Scientist: The target is a TPM domain-containing protein from Haliscomenobacter: MIKFLSSEEEKRVIDCIKEAEAATTGEIRVHLQGKVQKTAWEDALKVFDHLKMADTQDRNGVLIFIVPKDHQLVIIGDKGIHDRVMNHFWVGVRDEMLQHFRNKDFAGGLCAGVKLIGAKLHKHFPCGDADNGNELPDDISYDM

The starting design is an 80-residue minibinder: SKEREEAVKKAMAIVAKVLTEAYDKGKEPELMDKDELLKMAEEKARELGIEVTEELRELMKEIISRPMIKMPKDFEKLNQ

Predicted starting complex, target first:
């Protein structure tokens, strides 16, 4: 199992995800992988499928897939959220995260990305009650 | 079904090859036309000897409809 984040950093990221999900029906997952197996694209697509990220009612799941050792980041959003944001939104999320990563602030980068995505999920897919994270499994996953 | 799972795996592999090639040419696949990406995926399937059934086409279209943003190449070379 890869330990990219300290226990405190992991808790910080989990808390960020829970806060972002509290106000939306959308789901955000972070996946940390030890190394690229085929390509970062194919590996991320396989994780998206394995985590059942397309199984939300509003097609509003978002995966942040990161391979720290191989310096890879892939962000996959489902069709529901993608249809409601500008194409440059996703590039902007990546670029904000990369500013943190360049400064070795990996938890900060993940949290920045989660917050940006969460704000759009809240805007377009609000929930009245915080019945928020039950559609999909764990907030953070590691090598599957 | 097992047949559906196999088709999904094929679709993911084909689309991933197309995205990799576009990225290697200096493109941002997220900013590319989705219909063009689907056409490229259908051509890639044929190059690989894979029949482009309606099911495969719909699965590839579904995958392409998801925004996928990858780390820029200059970051890949610098972060060591």
């Amino acid at each position: 199992m890869i330990k990219f984040l300290s226990s405190e950093e992991e808790k910080r990221v989990i808390d960020c995800i829970k806060e972002a999900e509290a106000a939306t029906t959308g789901e955000i997952r972070v996946h940390l992988q030890g190394k690229v197996q085929k390509t970062a694209w194919e590996d991320a697509l396989k994780v998206f499928d394995h985590l059942k990220m397309a199984d939300t009612q509003d097609r509003n799941g978002v995966l942040i897939f990161i391979v720290p050792k191989d310096h890879q980041l892939v962000i996959i959003g489902d069709k529901g959220i993608h249809d409601r944001v500008m194409n440059h939104f996703w590039v902007g999320v990546r670029d904000e995260m990369l500013q943190h990563f360049r400064n070795k602030d990996f938890a900060g980068g993940l949290c920045a990305g989660v917050k940006l995505i969460g704000a759009k999920l809240h805007k377009h897919f609000p929930c009245g009650d915080a019945d928020n994270g039950n559609e999909l499994p764990d907030d953070i996953s590691y090598d599957m | 079904s097992k047949e559906r799972e196999e088709a999904v795996k094929k679709a993911m592999a084909i689309v991933a090859k197309v995205l990799t090639e576009a990225y290697d040419k200096g493109k941002e696949p997220e900013l590319m036309d989705k219909d063009e990406l689907l056409k490229m995926a259908e051509e890639k399937a044929r190059e690989l000897g894979i029949e482009v059934t309606e099911e495969l086409r719909e699965l590839m279209k579904e995958i392409i409809s998801r925004p996928m943003i990858k780390m820029p190449k200059d970051f890949e070379k610098l972060n060591q």

Where do they meet?

Colleague: The binder's strand pairs with a target strand at Ile75 and Gly77, while its first helix lies against target Trp41 and Leu45. All structures and binding changes here are computed predictions, not measurements.

Scientist: Binder Met12 rests on target Leu45 and Lys46, and binder Met71 on target His71, Gln72, Leu73 and Leu98. Is M12Y/M71W an upgrade over the starting design?

Colleague: No, it's a large predicted downgrade, so the start remains the parent sequence. The mutant cannot be placed reliably on the target. One or both aromatic rings may be too bulky to replace a flexible methionine.

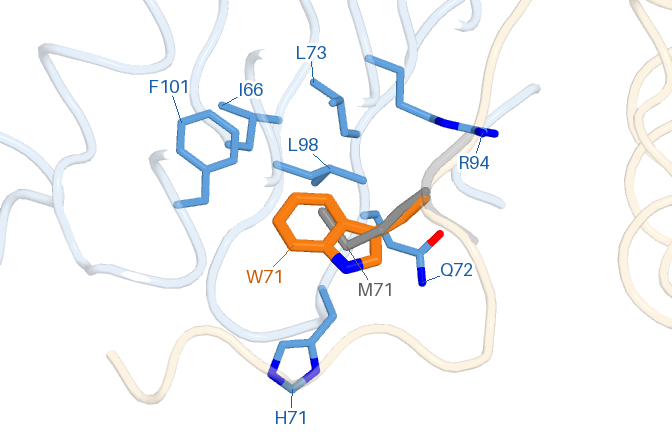
M71W near target His71, Leu73 and Leu98, with the old side chain gray, the new one orange and target residues blue. Here and below, any dashes link polar atoms that lie close in one sampled model; the discussion ignores those that don't recur across predictions.

Scientist: Binder Ile69 touches target Trp90, Val91 and Arg94. How does changing it along with Met12, in M12L/I69L, alter recognition?

Colleague: Predicted recognition worsens sharply. Binder Leu12 touches target Leu45 and Asp49. Binder Leu69 keeps the strand pairing and target Trp90 but loses Val91 and Arg94, and neighbouring binder Lys70 loses its hydrogen bonds to the target. Isoleucine's branching near the backbone may suit this strand better, though either mutation could be responsible.

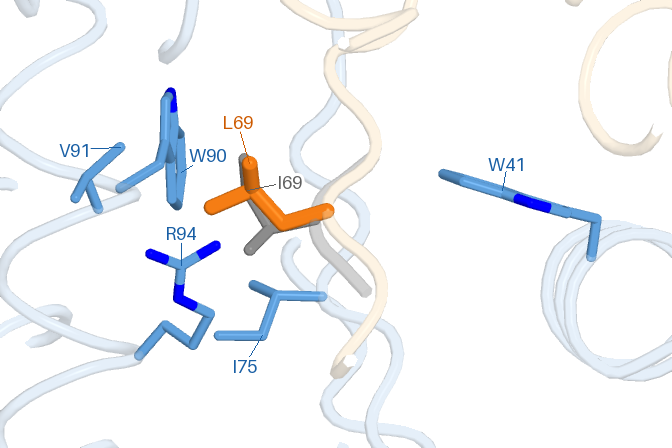
I69L beside target Ile75, Trp90, Val91 and Arg94.

Scientist: Binder Glu28 forms a salt bridge with target Arg94, and binder Leu31 grazes target Asn87 and His88. Could E28Y/L31V give a tighter hold?

Colleague: No, the modelled hold stays similar, and the parent sequence stands. Binder Tyr28 finds no lasting contact, Val31 only brushes target Asn87, and binder Glu30 gains a backbone hydrogen bond to that asparagine. The salt bridge seems dispensable.

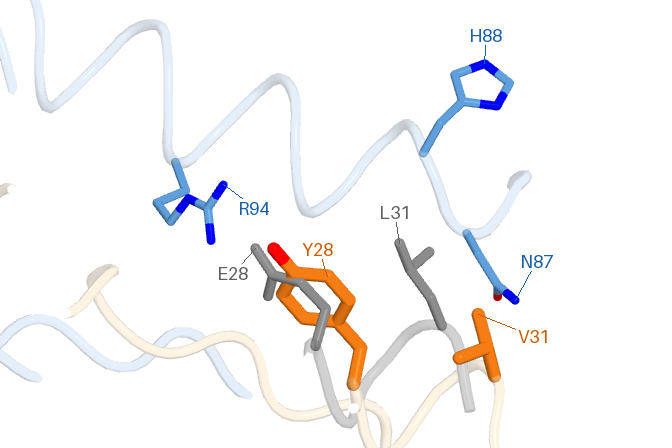
E28Y/L31V with target Asn87, His88 and Arg94.

Scientist: Binder Leu19 leans on target Trp41, and binder Phe75 on target Leu98 and Arg102. Is the L19I/F75I mutant a stronger binder?

Colleague: No, it's predicted to be much weaker. Binder Ile19 still meets target Trp41, while binder Ile75 keeps target Leu98 but trades Arg102 for His71 and Gln72. Binder Lys70 also loses its hydrogen bond to target Gln72. Both replacements are hydrophobic, so shape is the likelier problem.

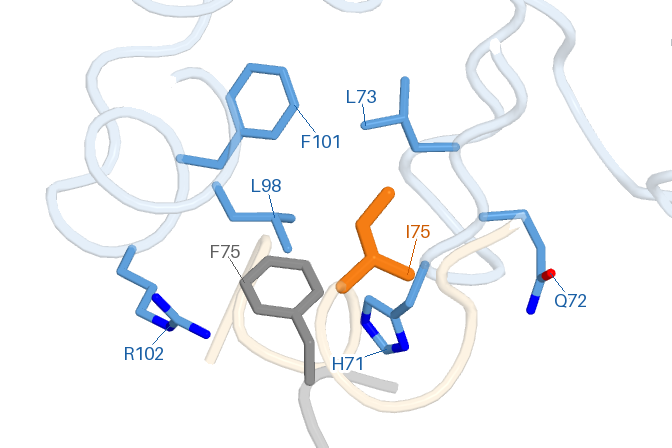
F75I among target His71, Gln72, Leu98 and Arg102.

Scientist: Binder Thr20 hardly reaches target Thr39 and Trp41. Binder Pro67 pairs with the backbone of target Gly77 and touches His82 and Trp90. Is T20V/P67V an upgrade?

Colleague: Yes, a large predicted upgrade, and it becomes the parent sequence. Binder Val20 now settles against target Thr39 and Trp41, plausibly because a methyl suits that surface better than a hydroxyl. Binder Val67 keeps proline's contacts but may favor the strand shape. Their contributions can't be separated.

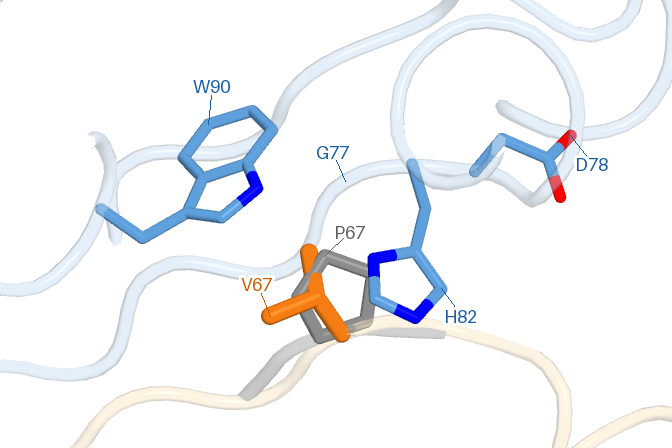
P67V beside target Gly77, His82 and Trp90.

Scientist: Binder Ile63 touches target Leu45, and binder Met68 touches target Trp41, Leu45 and Ile76. How does I63M/M68F alter recognition?

Colleague: Predicted recognition is essentially unchanged, so neither mutation is kept. Binder Phe68 has the same partners as methionine. Target Leu45 loses steady contact with binder position 63 but gains binder Val15, which may compensate.

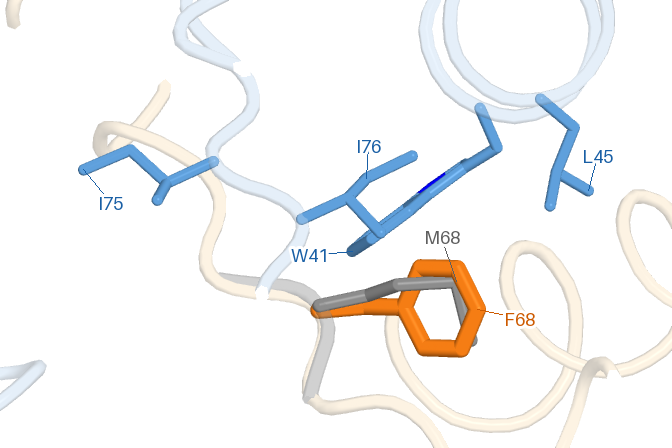
M68F with target Trp41, Leu45 and Ile76.

Scientist: Binder Val8, in the first helix, only skims target Asp49. Could V8K/M68I, which also replaces that strand methionine, tighten the hold?

Colleague: Yes, a tighter hold is predicted, and this is the new parent sequence. Binder Lys8 forms a salt bridge with target Asp49, and another appears between binder Asp74 and target Arg102. Binder Ile68 keeps target Leu45 and Ile76 but leaves Trp41. Charge pairing is a plausible reason, though isoleucine's preference for strands may contribute.

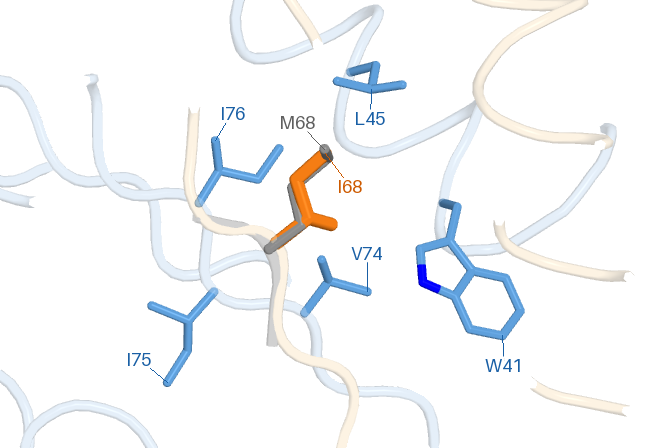
M68I with target Trp41, Leu45, Val74 and Ile76.

Scientist: Binder Val67 sits against target Gly77, His82 and Trp90, and binder Asn79, in the tail, against target His71. Is V67P/N79L stronger than the parent sequence?

Colleague: No, it's predicted to be weaker. Both new residues keep those partners, so their own contacts don't explain it. Elsewhere contacts shift, and binder Asp74 loses its salt bridge. The result fits valine suiting the strand better than proline, but Leu79 could also be at fault.

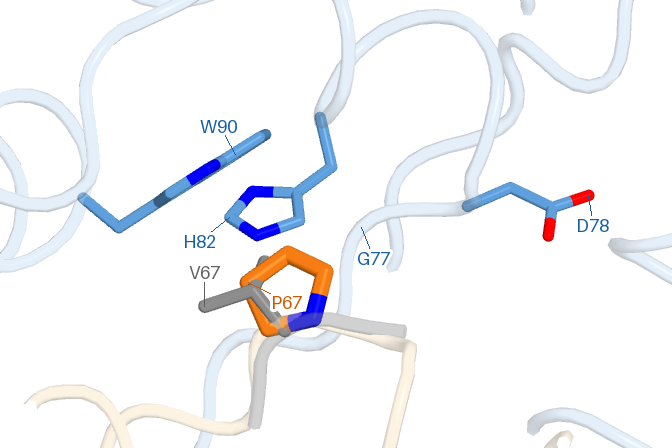
V67P beside target Gly77, His82 and Trp90.

Scientist: Binder Tyr23 lies on target Trp41. Binder Gln80 touches target His71 and makes a backbone hydrogen bond to target Lys104. Is Y23I/Q80T an upgrade?

Colleague: No, it's a steep downgrade in the predictions. Binder Ile23 still reaches target Trp41, but binder Thr80 has no stable partner and Asp74 loses its salt bridge. Isoleucine may cover the tryptophan less well than a ring does, or the tail may loosen.

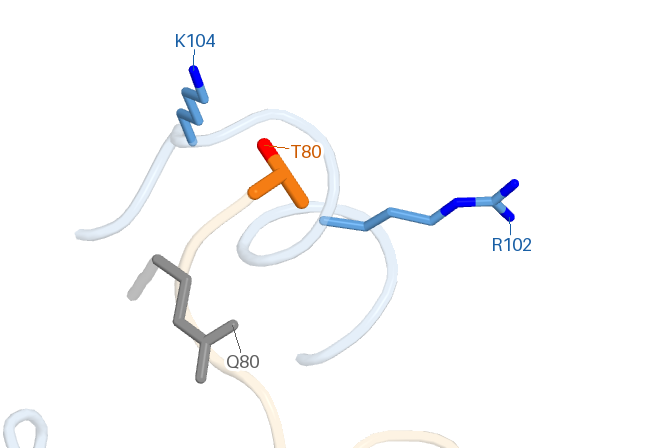
Q80T near target Arg102 and Lys104, with the old binder laid onto the new pose.

Scientist: Binder Phe75 now contacts target His71, Leu98 and Phe101, and binder Leu19 still meets target Trp41. How does L19I/F75Y alter recognition?

Colleague: Modelled recognition worsens. Both positions keep their partners, though binder Gln80 slips off target His71, so the contacts explain little. Both mutants containing L19I fare badly, which hints that leucine fits better there, but each also replaces binder Phe75.

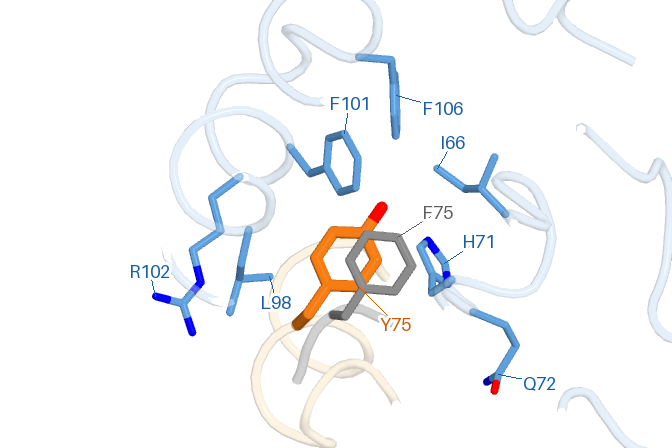
F75Y among target His71, Leu98 and Phe101.

Scientist: Binder Lys70 touches target Trp41 and hydrogen-bonds to Gln72, while binder Asn79 rests on target His71. Could K70P/N79F give a tighter hold?

Colleague: Yes, the computed hold is tighter, and both mutations join the parent sequence. Binder Phe79 nestles among target Phe4, Ile66, Pro68, His71, Phe101 and Phe106, with a backbone hydrogen bond to His71. Binder Pro70 keeps target Trp41 and exchanges the Gln72 bond for a backbone hydrogen bond to target Arg94. Burying a ring in that largely hydrophobic pocket probably helps, and proline may steady the strand's end.

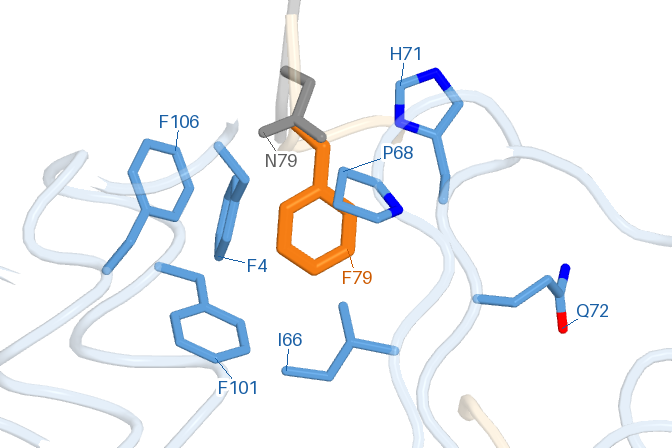
N79F among target Phe4, Ile66, Pro68, His71, Phe101 and Phe106.

Scientist: Binder Ile68 now touches target Trp41, Leu45 and Ile76, and binder Ile69 touches target Trp90 and Arg94. Is I68W/I69K a stronger binder?

Colleague: No, it's expected to be far weaker. Binder Trp68 keeps the same partners. Binder Lys69 retains the strand pairing and target Trp90, adds Val91 and a hydrogen bond to Asn87, but leaves Arg94, as leucine does. A charge on this hydrophobic patch may be costly, and tryptophan's bulk could add strain.

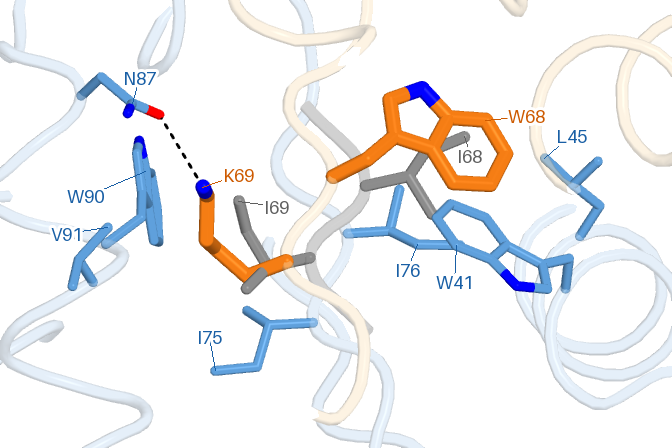
I68W/I69K with target Trp41, Leu45, Ile76, Asn87 and Trp90.

Scientist: Binder Leu78 lies against target Arg102. Is I68H/L78K, changing it and that same Ile68, an upgrade?

Colleague: No, it's a predicted sideways move and isn't carried forward. Binder His68 keeps only target Ile76, and binder Lys78 just grazes target Arg102, while binder Arg66 adds packing against target Asp78. Position 68 appears fairly tolerant, which casts more suspicion on Lys69 in the previous mutant.

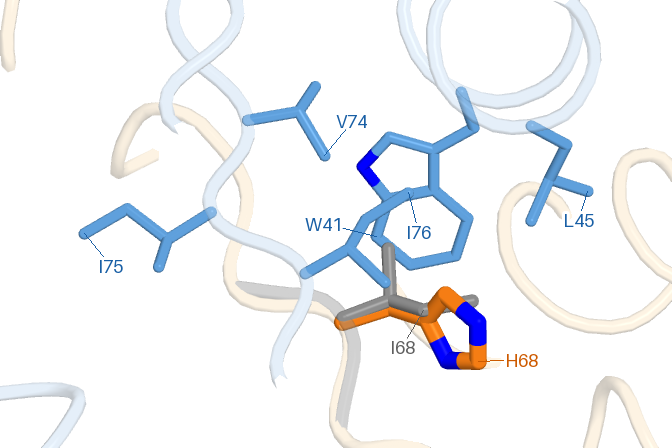
I68H with target Trp41, Leu45 and Ile76.

Scientist: Binder Glu30 brushes target Asn87 and Val91, and binder Lys34, in the second helix, brushes target His82 and Asp83. How does E30K/K34E alter recognition?

Colleague: Recognition is predicted to worsen. Binder Lys30 gains packing and a backbone hydrogen bond with target Asn87, while binder Glu34 makes no lasting contact. The contacts don't account for the decline, though a negative charge near target Asp83 might be unfavorable.

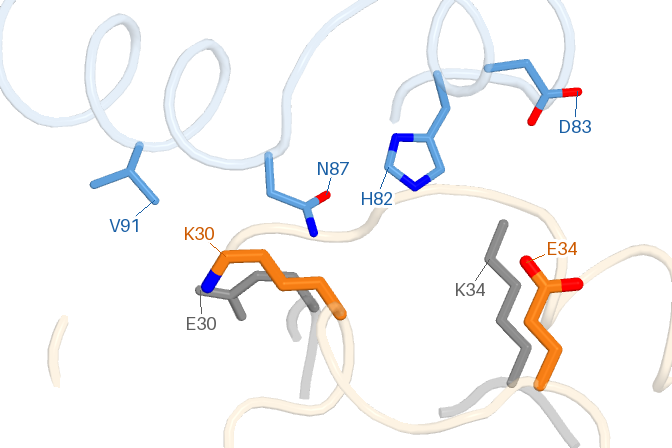
E30K/K34E near target His82, Asp83, Asn87 and Val91.

Scientist: Binder Met12 now spans target Leu45, Lys46 and Asp49, and binder Gln80 touches target His71. Could M12Q/Q80Y tighten the hold?

Colleague: No, the predicted hold stays similar, and the parent sequence stands. Binder Gln12 keeps target Leu45 and Lys46, and binder Tyr80 swaps target His71 for a backbone hydrogen bond to Lys104. Glutamine may be slim and flexible enough to stand in for methionine.

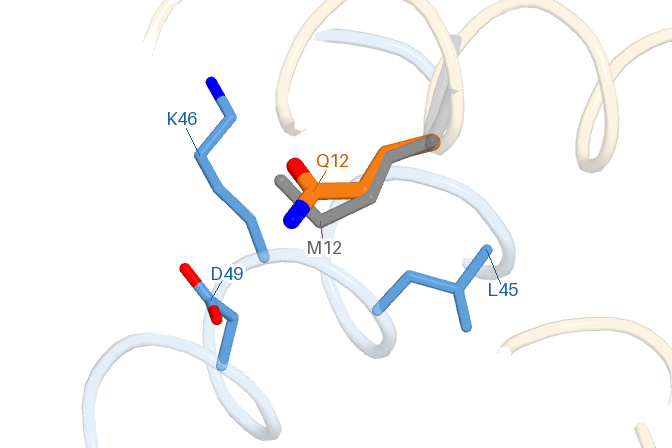
M12Q beside target Leu45, Lys46 and Asp49.

Scientist: Binder Ala16 sits against target Trp41 and Glu42, and binder Tyr23 against that same tryptophan. Is A16K/Y23W a stronger binder?

Colleague: No, it's predicted to be far weaker, with no trustworthy bound arrangement to inspect. Lysine may not fit where alanine lets the helices approach closely, or the larger ring may crowd target Trp41.

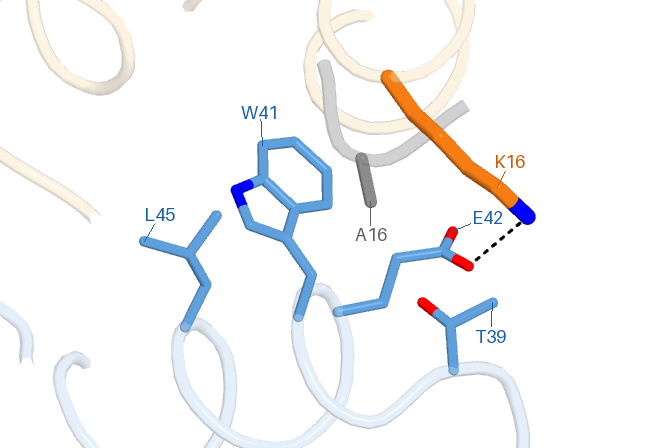
A16K near target Thr39, Trp41, Glu42 and Leu45.

Scientist: Which design comes out best overall?

Colleague: The one carrying V8K/T20V/P67V/M68I/K70P/N79F, with a confidently modelled interface and far better predicted binding than the start. Its sequence is: SKEREEAKKKAMAIVAKVLVEAYDKGKEPELMDKDELLKMAEEKARELGIEVTEELRELMKEIISRVIIPMPKDFEKLFQ

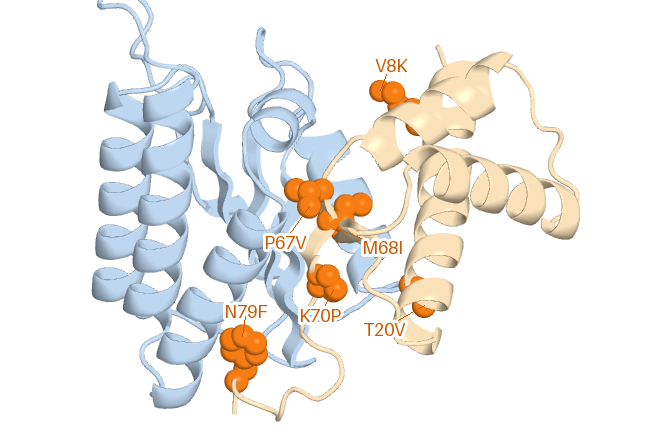
The whole final complex, with the target pale blue, the binder pale orange and side chains that differ from the start as orange spheres.

Scientist: So what does this target want from a binder?

Colleague: The mutations come in pairs, so single-position preferences are inferences. The predictions favor a binder strand paired with target Ile75 and Gly77, carrying branched hydrophobic residues, Val67 and Ile69, against target Trp90. Binder position 68 is more forgiving.

Along the binder's first helix, they favor surrounding target Trp41 with small Ala16, aliphatic Leu19 and Val20, and aromatic Tyr23, with a flexible side chain at 12 and a positive one at 8 facing target Asp49. In the binder's tail, they favor Pro70 leading into Met71 and Phe75 over target Leu98, and a phenylalanine at 79 in the pocket by target Phe101 and Phe106.

They argue against crowding binder positions 12, 16 and 71, putting leucine or lysine at 69, reshaping 19, 23 and 75, and reversing the charges at 30 and 34 together.